Side-chain edits in a nanobody against a DUF1934 protein

The target, a DUF1934 domain-containing protein from Bacillota: MTQFIVLKDKISDQKIYEGEGTISFEGKEKKKIAFHDKQASYIYKLYKDHCEIISESEMKVCLSLYPCQKGAGTIETPFGVIDVTTQTQKYEISEYLIELAYTLSLQGDEQLFHFGLELIEKE

The starting nanobody: EVQLVESGGGLVQPGRSLTLSCAASGFTSSILLMGWYRQAPGKQRELVAAILIALKLYADSVKGRFTISRDNAKNSIYLQMNSLRPEDTALYYCAAYVSLTNNFYWGQGTQVTVSS

The site combined hydrophobic target strand residues, including Val61, Ile75, Ile82, Leu106 and Phe113, with loops carrying Met59, Phe79 and the acidic Glu58 and Asp109. All structures and binding effects described here were computed, and none was measured. Numbering is sequential along each chain rather than by an antibody scheme, and residues are the binder's unless called the target's.

Step 1. The starting design received Ala54→Tyr in CDR2 and Phe104→Asn in CDR3. Ala54 had touched target Asp109, while Phe104 lay against target Glu58 and Met59 and made a backbone hydrogen bond to target Gln39. Predicted binding was about the same, so neither edit was kept. Tyr54 still met target Asp109, and Asn104 only grazed the surface. A new hydrogen bond from Tyr37 to target Glu58 may have compensated.

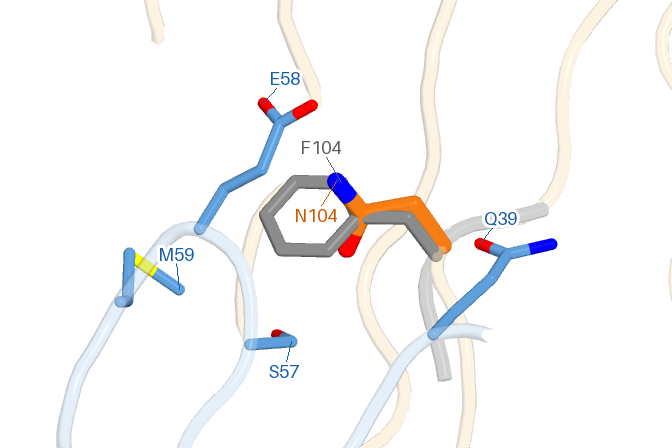
Phe104→Asn beside target Gln39, Glu58 and Met59, with the old side chain gray, the new one orange and target residues blue. The close-ups each come from a single predicted structure, whose polar contacts are dashed; the text follows the consensus of the predictions, so the two can differ.

Step 2. Ser99→Leu and Thr101→Ile changed CDR3. Ser99 had touched target Phe113, and Thr101 target Ile16, with a backbone hydrogen bond to target Tyr42. By the model, this variant was far more likely to bind, and it became the best design so far. Leu99 reached target Val61, Tyr102 and Phe113, while Ile101 moved to target Tyr17 and Phe35. Fuller coverage of hydrophobic surface probably helped, though neither edit was tested alone.

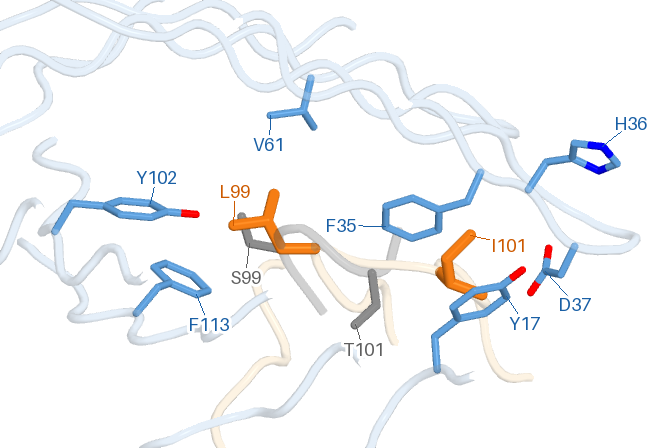
Ser99→Leu and Thr101→Ile among target Tyr17, Phe35, Val61, Tyr102 and Phe113.

Step 3. Ser29→His, Leu52→Gln and Phe104→Lys came together. Ser29 had hydrogen-bonded to target Asp9, Leu52 rested on target Ile75 and Ile82, and Phe104 on target Met59. Predicted binding was far weaker, and the edits were dropped. The nanobody could not be placed reliably, so its new contacts were unknown. Polar or charged groups facing hydrophobic surface were a plausible cause.

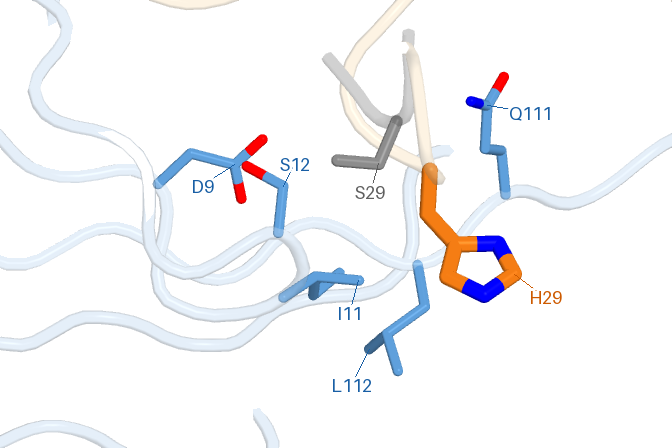
Ser29→His near target Asp9, Ile11 and Ser12.

Step 4. The edits were Ile53→Pro, Asn102→Asp and Asn103→Ser. Ile53 had contacted target Leu104, Leu106, Asp109 and Glu110, whereas the asparagines made little contact. The model rated this variant far less likely to bind, and it was discarded. No dependable arrangement emerged. Proline may have distorted CDR2, or the added negative charge may have suited this acidic site poorly.

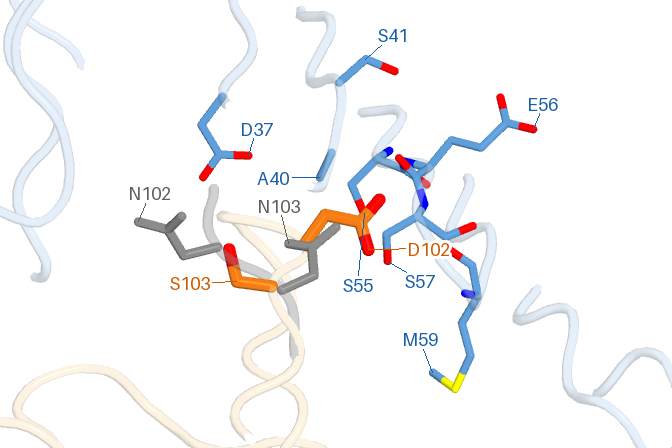
Asn102→Asp and Asn103→Ser, overlaid on the earlier design's pose, near target Asp37, Ala40 and Ser57.

Step 5. Phe27→Asn replaced a ring lying on target Gln14 and Ile16, and Tyr97→Ile one that touched target Met59 and Val61 and hydrogen-bonded to target Ser55. Predicted binding hardly moved, leaving the step 2 design in place. Asn27 formed a hydrogen bond to target Ser12, and Ile97 kept only target Met59. Either the rings contributed little or the new bond offset their loss.

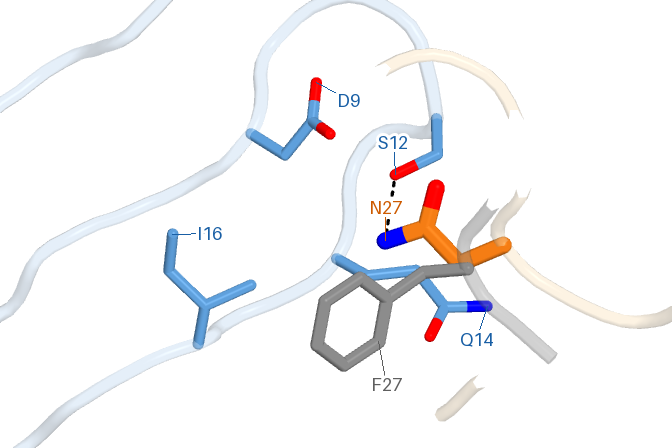
Phe27→Asn beside target Ser12, Gln14 and Ile16.

Step 6. Ser29→Asp altered a hydrogen-bond partner of target Asp9, and Leu55→Gly removed a side chain resting on target Ile82 and Leu106. The pair weakened predicted binding and was not kept. Asp29 touched target Ile11 but lacked the bond, and Gly55 merely brushed target Asp109. Repulsion between the aspartates and lost hydrophobic packing could both have contributed.

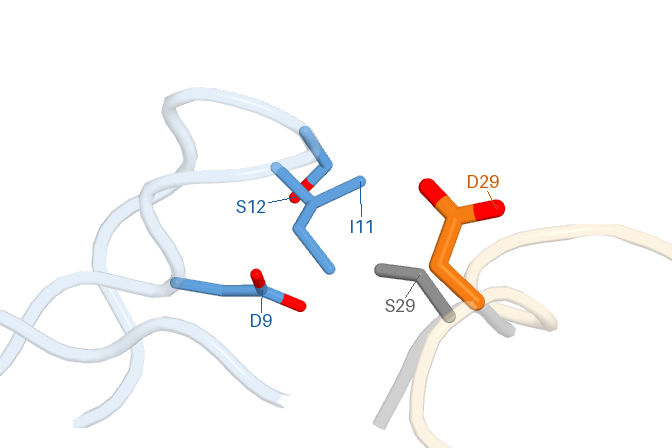
Ser29→Asp beside target Asp9, Ile11 and Ser12.

Step 7. Tyr97→Ile returned with Leu100→Val and Ile101→Val. Tyr97 sat as before, Leu100 had touched target Leu7, Tyr42 and Phe115, and Ile101 target Tyr17 and Phe35. By the model, binding was about as likely, so nothing was carried forward. Ile97 retained target Met59, Val100 retained target Leu7 and Phe115, and Val101 met target Ile16 and Tyr42. The loop apparently adjusted to smaller hydrophobic residues, with Asn102 taking over hydrogen bonding to target Ser55.

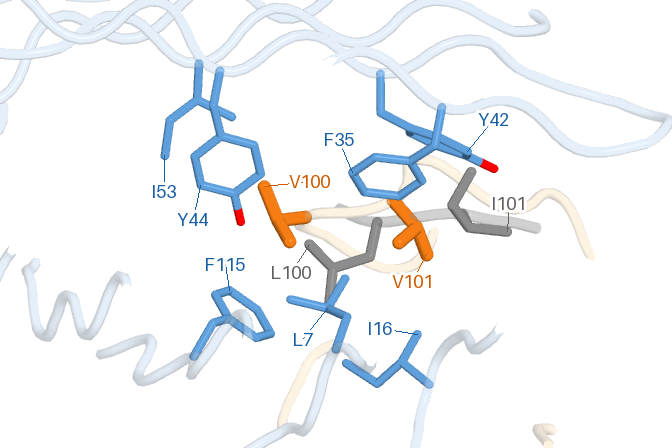
Leu100→Val and Ile101→Val among target Leu7, Ile16, Tyr42 and Phe115.

Step 8. Leu57→Met was paired with Asn102→Gly. Leu57 had lain against target Phe79 and Ile82, and Asn102 had no consistent partner. Predicted binding was stronger, making this the best design so far. Met57 kept only target Phe79, while Gly102 made a backbone hydrogen bond to target Ser57 and Leu99 gained target Phe115. Glycine's backbone freedom may have let CDR3 settle closer, although methionine's share could not be separated.

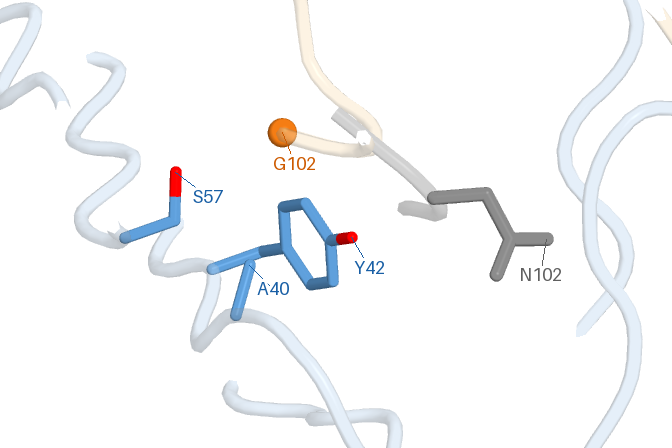
Asn102→Gly near target Ala40, Tyr42 and Ser57, with the earlier binder overlaid on the variant's pose.

Step 9. Leu32→Phe enlarged a residue touching target Ile75 and Phe113, and Ala54→Ser added a hydroxyl beside target Asp109. The result was less likely to bind, by the model, and was set aside. Phe32 additionally reached target Leu104, and Ser54 hydrogen-bonded to target Asp109. These gains did not explain the outcome, but Ala59 lost target Phe79 and Leu99 lost target Phe115, suggesting a shifted fit.

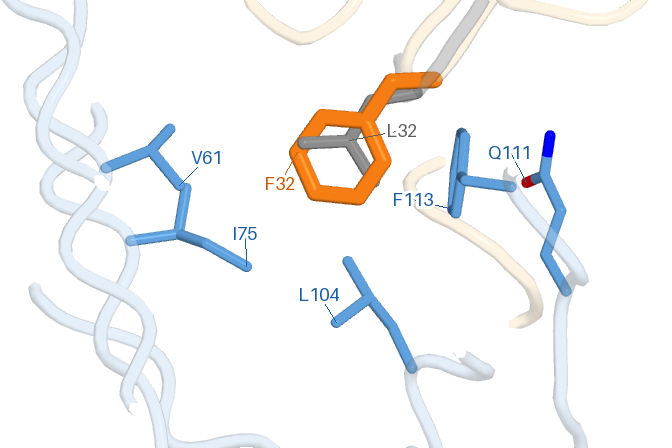
Leu32→Phe among target Ile75, Leu104 and Phe113.

Step 10. Next came Ser30→Val and Leu100→Phe. Ser30 had hydrogen-bonded to target Asp9 and touched target Phe115, and Leu100 contacted target Leu7, Ile53 and Phe115. Predicted binding was essentially unchanged, and the step 8 design stayed. Val30 kept both neighbors without the bond, and Phe100 added target Tyr44. Extra packing may have balanced the lost polar contact.

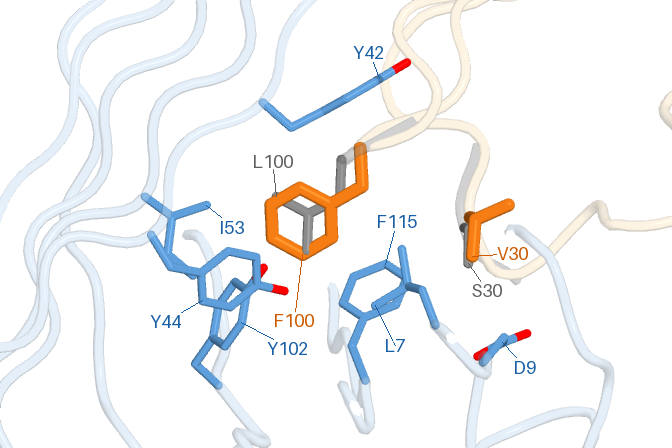
Ser30→Val and Leu100→Phe with target Leu7, Asp9, Tyr44 and Phe115.

Step 11. In CDR2, Leu55→Ile reshaped a contact with target Ile82 and Leu106, and Met57→Arg one with target Phe79. The model gave weaker binding, so both were dropped. Each new residue kept the same partners, but Ala59 left target Phe79 and Tyr97 lost its hydrogen bond. Charge beside a hydrophobic patch, or isoleucine's different branching, may have been costly.

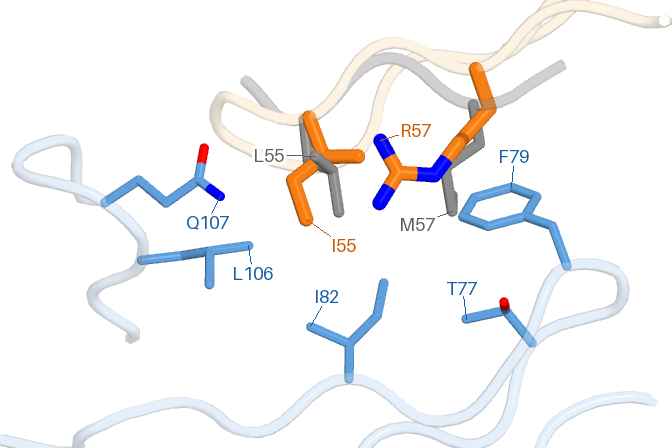
Leu55→Ile and Met57→Arg near target Phe79, Ile82 and Leu106.

Step 12. Ala50→Val accompanied Phe104→His. Ala50 had scarcely reached target Phe79, while Phe104 rested on target Glu58 and Met59. Binding became less likely, by the model, and neither edit was retained. Val50 now pressed against target Phe79, and His104 made only glancing contacts. Since Asn104 had been tolerated in step 1, crowding by valine was as plausible a cause as losing phenylalanine.

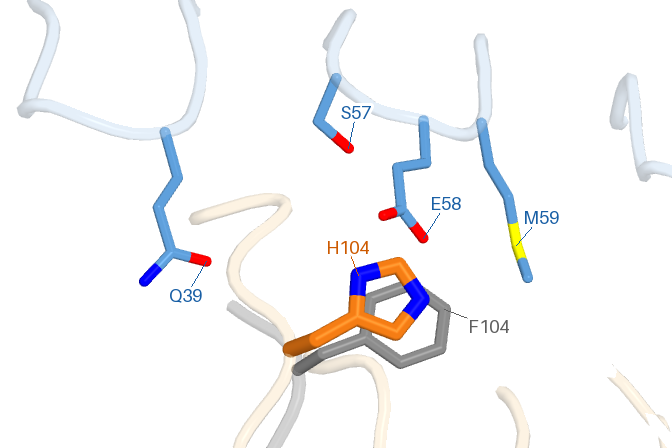
Phe104→His beside target Gln39, Glu58 and Met59.

Step 13. Leu33→Tyr, Leu99→Val and Phe104→Tyr were combined. Leu33 and Phe104 had both touched target Met59, and Leu99 spanned target Val61, Phe113 and Phe115. Predicted binding weakened, and the step 8 design remained. Both tyrosines preserved their predecessors' contacts, but Val99 no longer reached target Val61. That shorter reach was a possible cause, as was the tyrosines' added bulk and polarity.

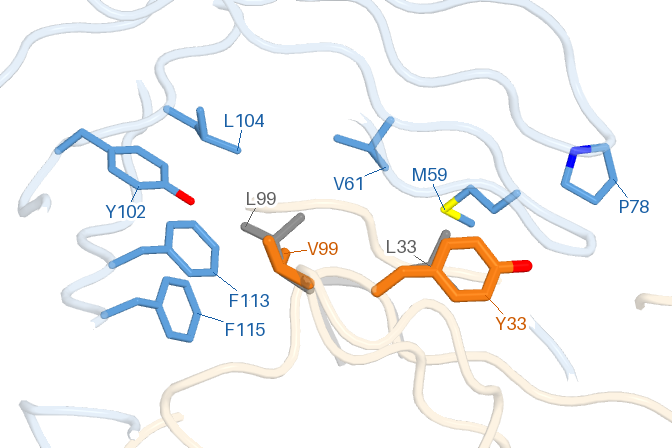
Leu33→Tyr and Leu99→Val among target Met59, Val61, Phe113 and Phe115.

Step 14. This variant carried Lys56→Pro, Ile101→Thr and Asn103→His. Lys56 had no lasting target contact, Ile101 by now lay on target Ile16 and Tyr42, and Asn103 on target Gln39. It was more likely to bind, by the model, and became the best design so far. His103 added a hydrogen bond to target Asp37, Thr101 kept a backbone bond to target Tyr42, and Pro56 stayed off the interface. The new bond or a stiffer CDR2 may have helped. Threonine's return also hinted that Leu99 had mattered more in step 2.

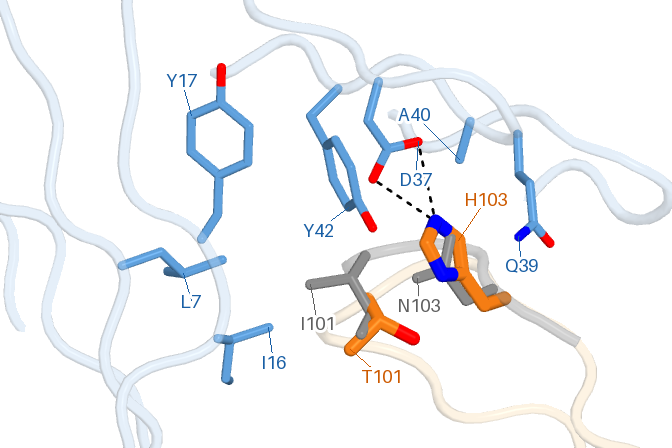
Ile101→Thr and Asn103→His near target Ile16, Asp37, Gln39 and Tyr42.

Step 15. Leu55→Val shortened a residue touching target Leu106, and Tyr97→Glu replaced the ring contacting target Ser55, Met59 and Val61. Predicted binding was far weaker, and the pair was rejected. Val55 met target Leu106 and Gln107, while Glu97 hydrogen-bonded to target Ser57. That bond probably could not repay placing a carboxylate against target Met59, near the acidic target Glu58.

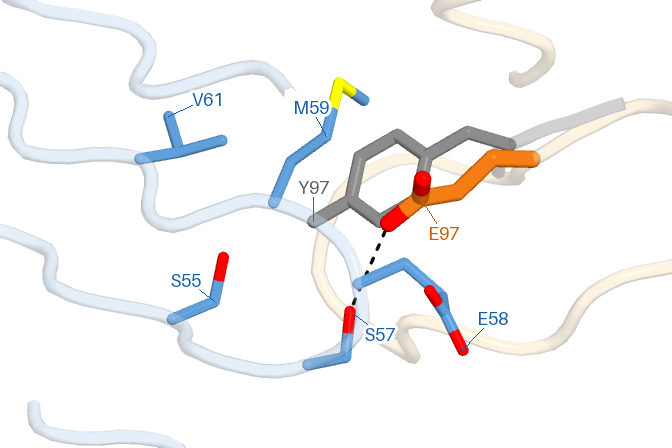
Tyr97→Glu among target Ser55, Ser57, Glu58 and Met59.

Step 16. Ala59→Ile changed a residue skimming target Phe79, and Tyr97→Met again replaced the partner of target Ser55, Met59 and Val61. The model judged the variant less likely to bind, and it was not kept. Ile59 gained no firmer contact, and Met97 touched only target Met59. Ile97 had lost the same contacts without evident cost, so those losses alone did not explain the result.

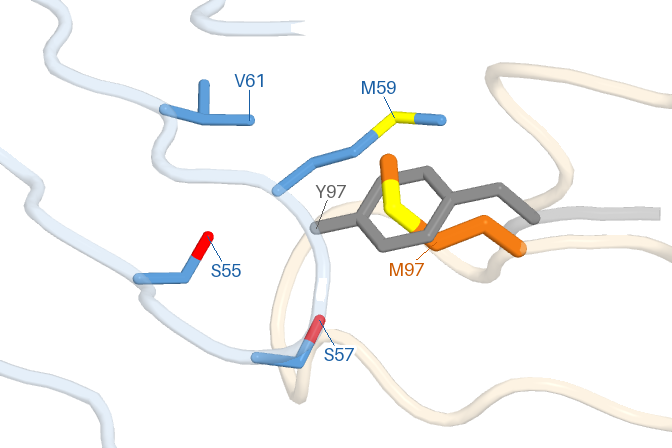
Tyr97→Met beside target Ser55, Met59 and Val61.

The best design overall came from step 14 and was predicted to be far more likely to bind than the start. It carried Lys56→Pro, Leu57→Met, Ser99→Leu, Asn102→Gly and Asn103→His.

Its sequence: EVQLVESGGGLVQPGRSLTLSCAASGFTSSILLMGWYRQAPGKQRELVAAILIALPMYADSVKGRFTISRDNAKNSIYLQMNSLRPEDTALYYCAAYVLLTGHFYWGQGTQVTVSS

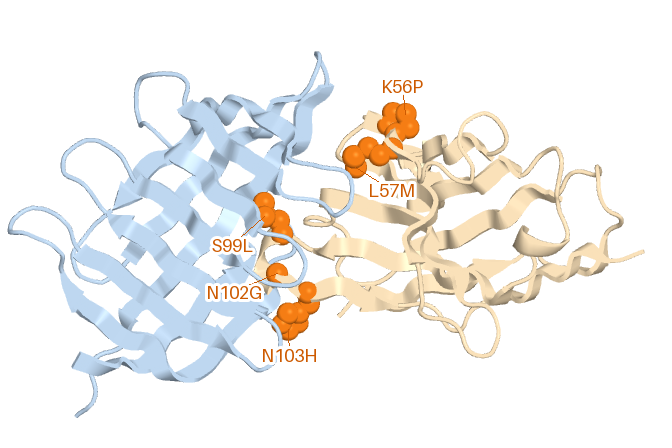
The whole final complex, with the target pale blue, the binder pale orange and side chains that differ from the start as orange spheres.

The predictions favored a broad hydrophobic interface: Leu99 and Leu32 around target Phe113, Leu52, Ile53 and Leu55 across target Ile75, Ile82, Leu104 and Leu106, and Leu47 and Met57 on target Phe79. Leu33, Tyr97 and Phe104 covered target Met59, while position 100 accepted hydrophobic side chains of several sizes. Around this core they favored hydrogen bonds, from Ser29 and His103 to target Asp9 and Asp37, and through the backbone at Thr101 and Gly102. Variants fared worse with charge at 29, 57 or 97, glutamine at 52, proline at 53, shorter side chains at 55 or 99, or more bulk at 32, 50 or 59. Because the edits came in groups, each single-position preference remained an inference.